Mutating a minibinder against a DsrE family protein

The target was a DsrE family protein from a Thermoplasmatota archaeon.

Target sequence: MSKYRVIFHLHDEKRGTTAFSNIVNLIKDLGEENLDIELLMNGTGVKVMLKDGDYVNKVDYLFDKGVVFSVCSNSLEGLKISESDLLEKMKIVPSSVGELVKKQNEDWNYIKI

Starting minibinder: SLEDRIKRIVEIALERGDDPADTAQELLDIIKRHNLPRDDFMDAMNEIEQALQRKLEAAEERGESTAEVERSAAQVFEIERLVSRWYNEQNQ

Co-folded model of the target and the binder:
């Protein structure tokens, strides 16, 4: 049973490495068994989930540690990115703001990348 | 430490412009000899990646070219991918 719940928010793909590094550091510090972690991606941040991108290995590694990857539907539409161009180890949420509101109402810690 | 050796090997390879595949093989020889856990390898790679990200952001702040740092980061991710392929095969 997780003790800490954290939602990381990635808006800008240029900050992708920082997002993954902070998650790795958090897991190292607190232990994956003590964490519930979500990475919410909107804006160009959704591009870190591309099948041909630099982060495929990181996504696989962290998915196996229980990290949830959430992609904003509105951002995909705005960037004209097909769901089929993304790694399958993710879920699509209707809006990033809606997901943030839900998680903060459930007392998840919010970390803006 | 073993993690420090890995970081140094990658850093030297980036300076020399080595083929990521050759570097990955060198790391795998060490990983296999010492039975290095995947999490420790990933922690070492994470430190290199964070350092490169800080360099990239500093270059952007100074209005300098980021091309060399971006190339180095891409090489590090490729090395990580190649080594991780071996780890994936061992834990299937």
């Amino acid at each position: 049973m997780s003790k800490y719940r954290v939602i990381f928010h990635l808006h800008d793909e240029k900050r992708g490495t920082t997002a993954f590094s902070n998650i790795v550091n958090l897991i190292k510090d607190l232990g994956e068994e003590n964490l519930d972690i979500e990475l919410l991606m909107n804006g160009t941040g959704v591009k870190v989930m591309l099948k041909d991108g630099d982060y495929v290995n990181k996504v696989d590694y962290l998915f196996d540690k229980g990290v949830v990857f959430s992609v904003c539907s509105n951002s995909l539409e705005g960037l004209k990115i097909s769901e089929s161009d993304l790694l399958e180890k993710m879920k699509i949420v209707p809006s990033s703001v809606g997901e943030l509101v839900k998680k903060q109402n459930e007392d998840w810690n919010y970390i803006k990348i | 430490s073993l993690e420090d050796r890995i970081k140094r090997i990658v850093e030297i390879a980036l300076e020399r412009g080595d083929d990521p595949a050759d570097t990955a093989q060198e790391l795998l020889d060490i990983i296999k000899r010492h039975n290095l856990p995947r999490d420790d390898f990933m922690d070492a790679m994470n430190e290199i990646e964070q350092a490169l990200q800080r360099k990239l952001e500093a270059a952007e702040e100074r209005g300098e070219s980021t091309a060399e740092v971006e190339r180095s980061a891409a090489q590090v991710f490729e090395i990580e991918r190649l080594v991780s392929r071996w780890y994936n095969e061992q834990n299937q």

All structures and effects on binding described here were computed, not measured in an experiment.

1. The first variant was Arg38Asn + Glu80Leu + Arg81Lys. Binder Arg38 lay against target Tyr61, while on helix 4 Glu80 hydrogen-bonded to target Asn57 and formed a salt bridge with target Lys58, and Arg81 grazed Asn57. The variant was a much poorer predicted binder than the start. Asn38 and Lys81 kept similar contacts, but Leu80 merely rested against Lys58, and binder Gln53 lost target Lys14 and Thr17. Removing the carboxylate at 80 was a plausible cause, though the mutations were not separated.

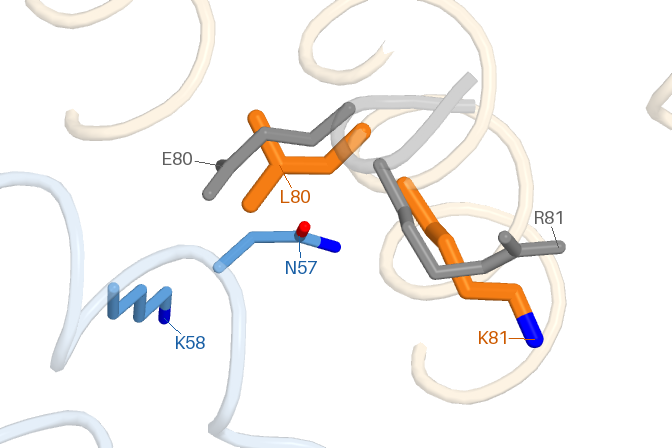
Glu80Leu and Arg81Lys near target Asn57 and Lys58, with old side chains in gray, new ones in orange and target residues in blue. In every panel, a dashed line is a polar contact in that particular model; only those that persist from model to model count as bonds in the text.

2. Ser84Gln lengthened a helix 4 side chain that hydrogen-bonded to target Asn57. This too gave a much poorer predicted binder. Gln84 touched Asn57 without bonding to it, and binder Glu80 also lost its hydrogen bond to that residue. Glutamine was probably too long to place its polar end where the serine hydroxyl had been.

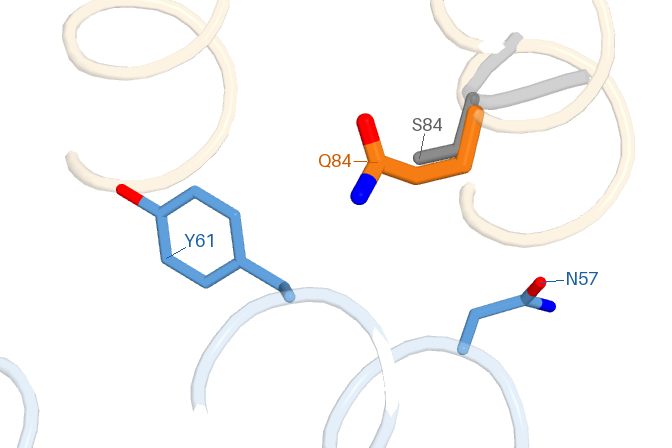
Ser84Gln with target Asn57 and Tyr61.

3. Arg81His replaced the arginine that only brushed target Asn57. The result was a poorer predicted binder than the start. His81 made no lasting contact with the target, and the loss of so faint a touch hardly explained the drop.

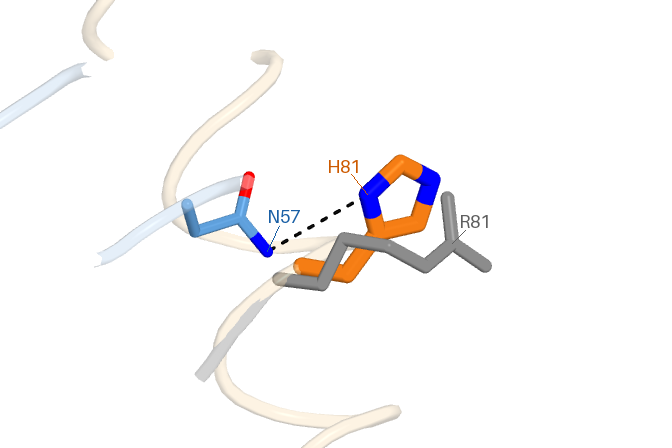
Arg81His beside target Asn57.

4. Asp43His + Glu80Arg + Ser84Thr altered binder Asp43, which lay against target Lys28 from helix 3, and both hydrogen-bond partners of target Asn57. The variant was a far poorer predicted binder. It could not be placed reliably on the target, so its contacts were unknown. Arginine at 80 would bring a positive charge up to target Lys58, a likely penalty, although the other mutations may have contributed.

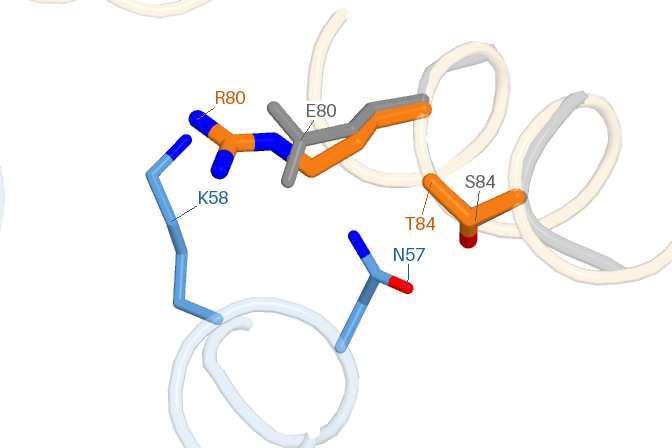
Glu80Arg and Ser84Thr laid onto the earlier design's pose, with target Asn57 and Lys58.

5. Glu80Gln + Arg81Met + Ser84Pro changed the helix 4 residues facing target Asn57, including the salt-bridge partner of target Lys58. Again a much poorer predicted binder resulted, with no trustworthy binding geometry. Glutamine lacks the charge for a salt bridge, and proline both removes the serine hydroxyl and interrupts a helix's backbone hydrogen bonding. Either could have done the damage.

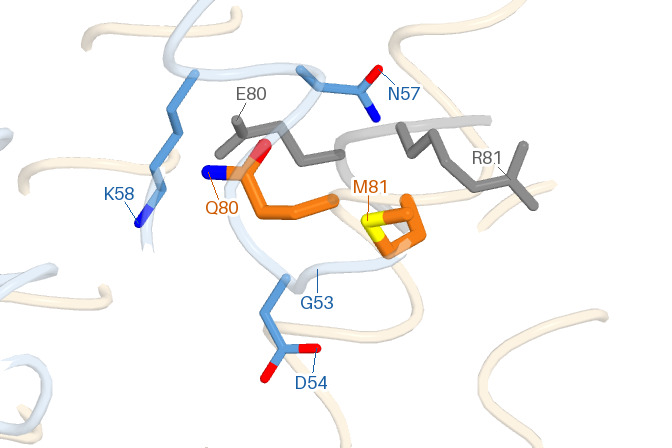
Glu80Gln and Arg81Met with target Gly53, Asp54, Asn57 and Lys58.

6. In Arg33Gln + Asp43Tyr + Ser84Asp, the old Arg33 on helix 2 had no regular target contact, Asp43 touched target Lys28, and Ser84 bonded to target Asn57. This was about as good a predicted binder as the start, which remained the best design so far. Gln33 stayed clear of the target, and the short Asp84 kept the bond to Asn57. Tyr43 reached target Val24 as well as Lys28, and binder Glu47 gained a salt bridge to Lys28. A gain at one position could have masked a loss at another.

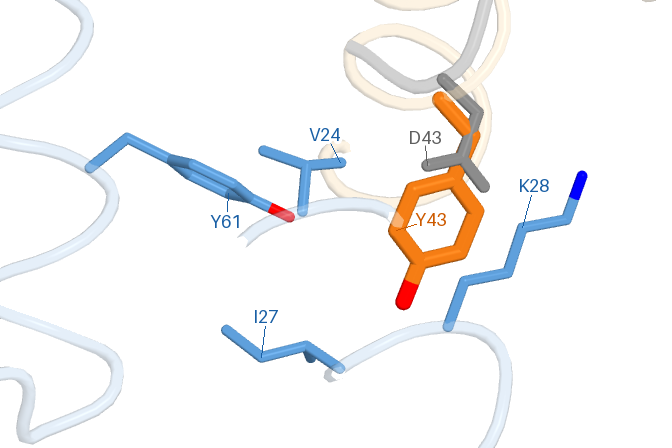
Asp43Tyr with target Val24, Ile27, Lys28 and Tyr61.

7. Glu49Tyr put an aromatic ring on helix 3 in place of a glutamate that formed a salt bridge with target Lys58. It proved a far poorer predicted binder. Tyr49 hydrogen-bonded to Lys58 and touched target Thr17, and binder Phe77 and Arg81 picked up contacts. However, binder Gln50 lost target Ser21, and Gln53 lost its bond to the backbone of target Lys14. The bulky ring may have unsettled this stretch of helix 3.

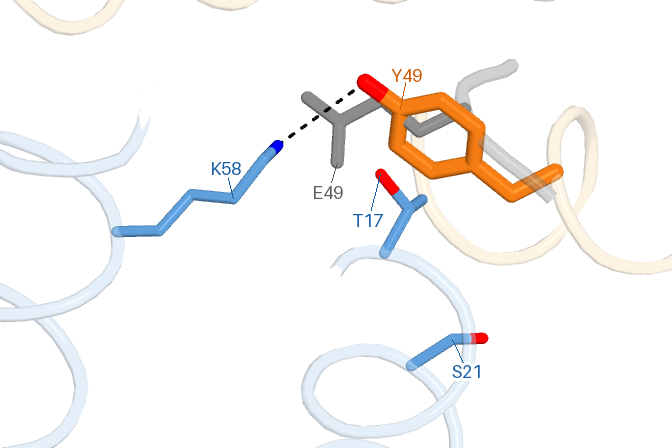
Glu49Tyr among target Thr17, Ser21 and Lys58.

8. Met42Phe exchanged a flexible helix 3 side chain, resting on target Tyr61, for a rigid one. The variant was a poorer predicted binder than the start. Phe42 still met Tyr61, but binder Glu80 and Ser84 both lost their hydrogen bonds to target Asn57, even as Arg81 moved against it. Methionine probably fitted here without disturbing the neighbouring polar contacts, as the ring could not.

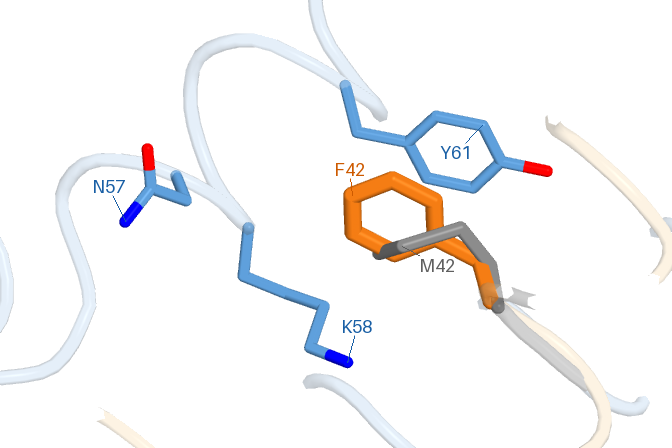
Met42Phe with target Asn57, Lys58 and Tyr61.

9. Glu80Asp shortened the partner of target Asn57 and Lys58 by one methylene while preserving its charge. The outcome was a much poorer predicted binder. Asp80 kept both the hydrogen bond and the salt bridge, but binder Ser84 no longer bonded to Asn57. Reach apparently mattered as well as charge, perhaps because the shorter acid could engage its partners only by distorting the arrangement around it.

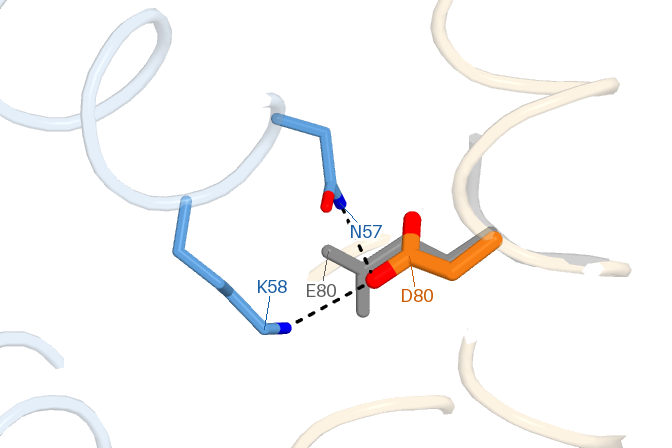
Glu80Asp with target Asn57 and Lys58.

10. Glu60Tyr + Phe77Asn + Glu80Tyr changed binder Glu60, which skimmed target Lys14, Phe77, which lay against target Asp54 and Tyr55, and the Glu80 link to target Asn57 and Lys58. This made a far poorer predicted binder. Tyr60 was out of contact, and Asn77 only grazed Asp54. Tyr80 bonded to the backbone of Asn57 and Lys58, and binder Asn88 took over from Ser84 in bonding to Asn57. These new bonds probably could not replace the lost salt bridge and aromatic packing.

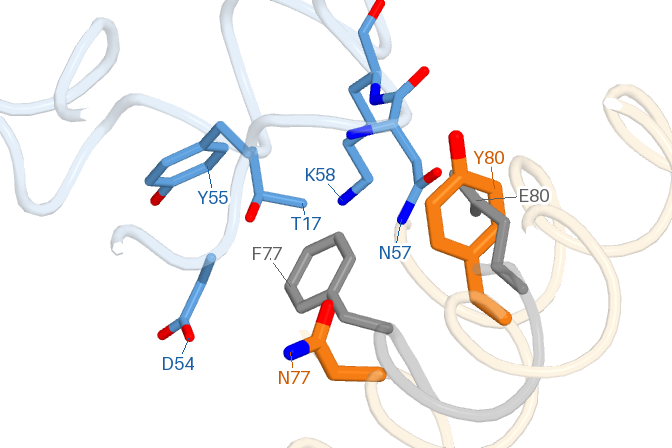
Glu80Tyr and Phe77Asn with target Thr17, Asp54, Tyr55, Asn57 and Lys58.

11. Asp43Phe replaced the small acid lying against target Lys28. The variant was a better predicted binder and became the best design so far. Phe43 covered target Val24 as well as Lys28, and binder Glu47 formed a salt bridge with that lysine, just as with Tyr43 in variant 6. The ring likely buried the valine and the lysine's aliphatic stem, leaving the charged tip to Glu47. Whether the tyrosine hydroxyl or the accompanying mutations had held variant 6 back remained unresolved.

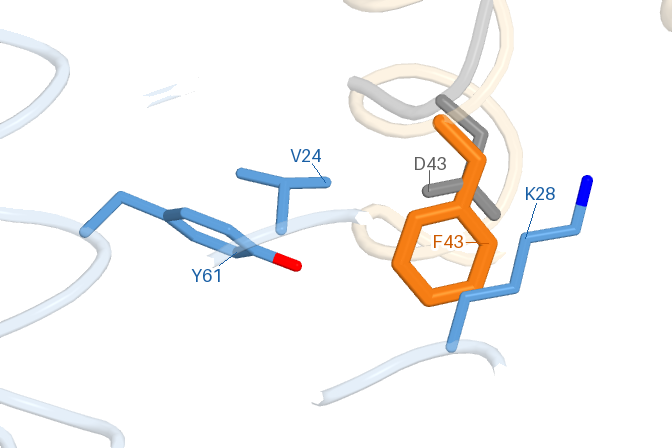
Asp43Phe with target Val24, Lys28 and Tyr61.

12. Gln90Leu, added to the Phe43 design, changed a residue near the binder's C terminus that had no persistent target contact. It was neither a better nor a poorer predicted binder to any clear degree, and was not kept. Leu90 also stayed off the target, so presumably had nothing to bury there.

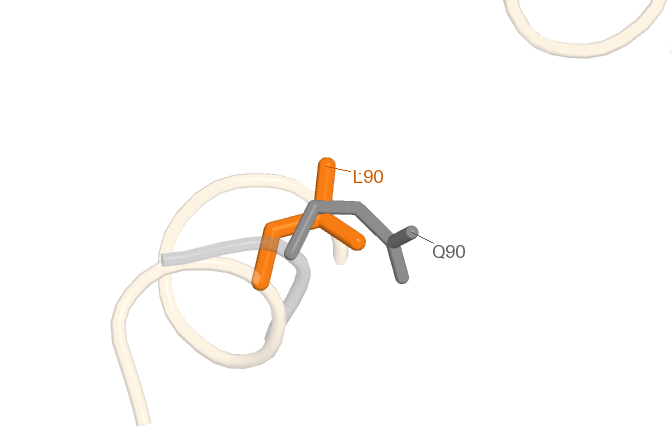
Gln90Leu, with no target residue close enough to be drawn.

13. Arg38Ile + Asp39Ser + Glu49Gln changed three helix 3 residues. Arg38 touched target Tyr61, and Glu49 paired with target Lys58. Asp39 hydrogen-bonded to Tyr61 and formed a salt bridge with target Lys65, though it sat near the like-charged target Glu32. The variant was a much poorer predicted binder than the Phe43 design. Ile38 lost the target, Ser39 only leaned on Tyr61, and Gln49 hydrogen-bonded to Lys58. The binder shifted, with Met42 gaining contacts and Asn46 losing its packing on target Ser21 and Val24 and its bond to target Asn25. A weakened hold around Tyr61 and Lys65 may have let the helix slide.

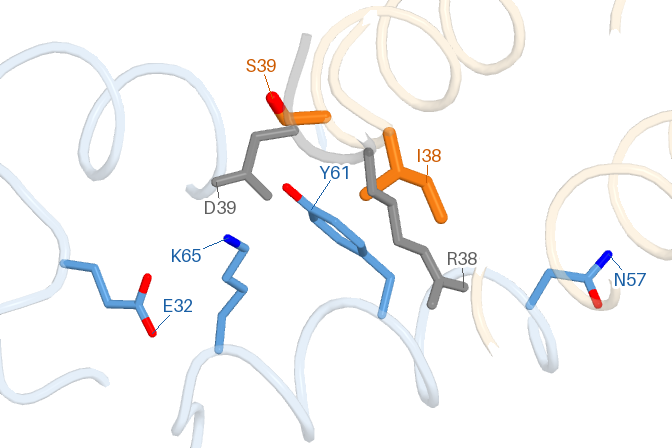
Asp39Ser and Arg38Ile with target Glu32, Asn57, Tyr61 and Lys65.

14. Arg38Tyr + Glu49Gln + Ala73Met again changed the arginine against target Tyr61 and the glutamate paired with target Lys58, along with a helix 4 alanine that did not reach the target. This was a better predicted binder and replaced the Phe43 design as the best design so far. Tyr38 kept the Tyr61 contact, Gln49 hydrogen-bonded to Lys58, and Met73 extended to target Thr17. Binder Phe77 and Glu80 also closed against Lys58. Added packing was a likely reason, though no single mutation could be credited. The salt bridge from position 49 was evidently dispensable here, which pointed to positions 38 and 39 in variant 13.

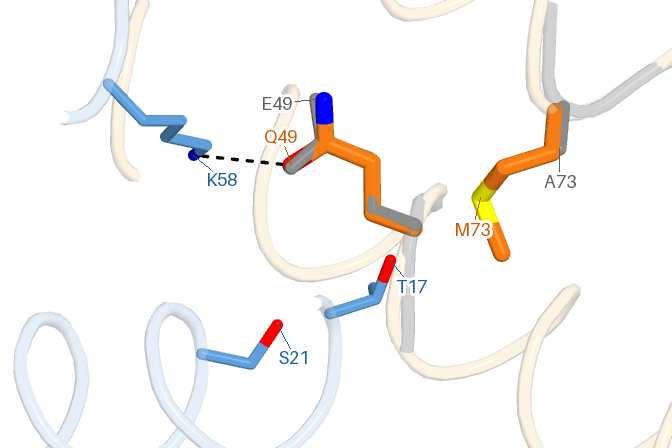
Glu49Gln and Ala73Met with target Thr17, Ser21 and Lys58.

15. Arg81Ile, made on this new design, put a branched hydrophobic residue where arginine brushed target Asn57. A poorer predicted binder resulted. Ile81 touched Asn57 just as lightly, but binder Phe77 and Glu80 lost their packing against target Lys58, while Met42 moved against Lys58 and Glu80 against Asn57. Since histidine had also fared poorly, Arg81 may have helped indirectly, through its charge or its preference for helices.

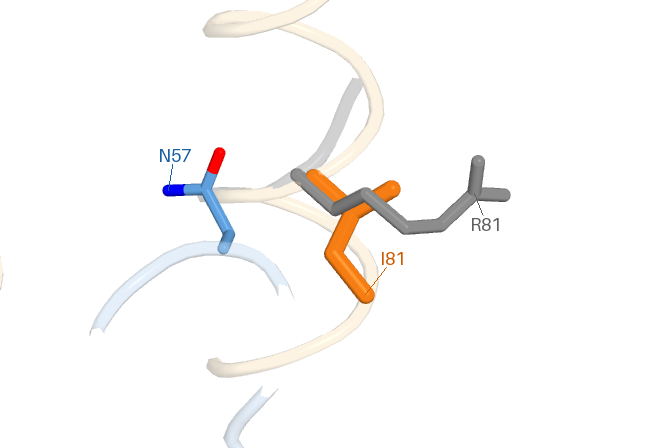
Arg81Ile beside target Asn57.

16. Trp86Tyr reduced the size of a helix 4 aromatic residue that made no consistent target contact. The variant was a comparable predicted binder to the best design so far and was not carried forward. Tyr86 likewise lay outside the interface, which probably explained the indifference.

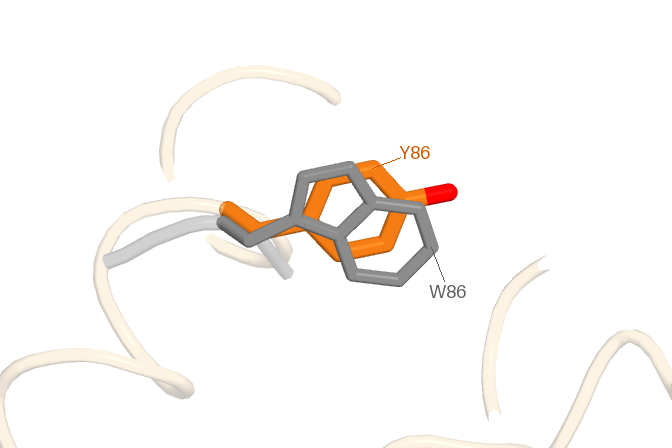
Trp86Tyr, with no target residue near enough to be shown.

17. Tyr38Phe + Asn46Pro + Glu80Ala changed the ring against target Tyr61 and two well-connected polar residues. Binder Asn46 bonded to target Ser21 and Asn25 and touched target Val24, while Glu80 held target Asn57 and Lys58. The variant was a far poorer predicted binder, and no dependable complex emerged. Proline probably disrupted helix 3 and alanine could make none of the glutamate's bonds, both likelier causes than the hydroxyl lost at 38.

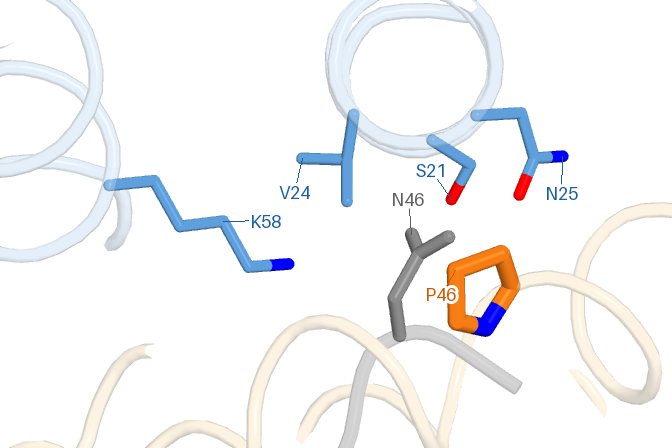
Asn46Pro with target Ser21, Val24, Asn25 and Lys58.

18. Ser65Asp + Glu70Arg + Trp86Tyr changed a binder loop residue and two helix 4 residues, none in sustained contact with the target. As a predicted binder it was about level with the best design so far, and the mutations were dropped. The new side chains also stayed off the target, so the altered charges probably lay too far away to matter.

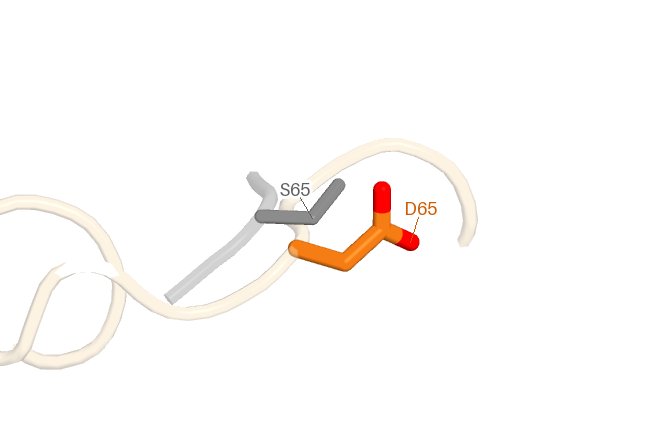
Ser65Asp, with no target residue within drawing range.

The best design overall was variant 14, carrying Arg38Tyr + Asp43Phe + Glu49Gln + Ala73Met. It was a better predicted binder than the start, with a confidently modelled interface.

Final minibinder: SLEDRIKRIVEIALERGDDPADTAQELLDIIKRHNLPYDDFMFAMNEIQQALQRKLEAAEERGESTAEVERSMAQVFEIERLVSRWYNEQNQ

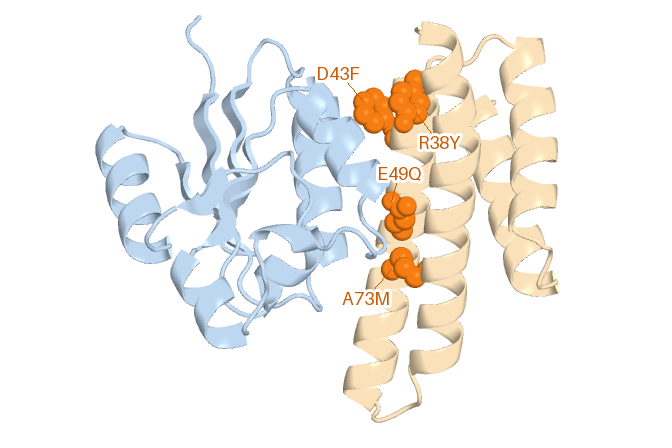
The whole final complex, with the target in pale blue, the binder in pale orange and side chains that differ from the start as orange spheres.

The predictions favored keeping a precise polar arrangement on helix 4: binder Glu80 reaching target Asn57 and Lys58, a short hydrogen-bonding residue such as serine at 84, and arginine at 81. Every variant that replaced Glu80 was a much poorer predicted binder, although only aspartate was tried alone. On helix 3, they favored retaining Asp39 against target Tyr61 and Lys65, flexible Met42 against Tyr61, and Asn46 against target Ser21 and Asn25, though Asp39 and Asn46 were changed only in combinations. Binder Gln50, Gln53 and Glu57, never mutated, continued the interface to target Ser21, Asn25, Thr17 and Arg15.

Around these polar contacts, the predictions favored added packing. The clearest case was binder Phe43 over target Val24 and Lys28, with binder Glu47 pairing with the lysine. Tyr38 against target Tyr61, Gln49 bonding to target Lys58 and Met73 against target Thr17 were favored as a set, alongside the original Phe77 against target Tyr55 and Lys58. The changes to avoid were rings at binder positions 42 and 49, a longer side chain at 84, any departure from glutamate at 80 and, probably, proline in either contacting helix. Mutations confined to positions away from the interface brought no predicted gain.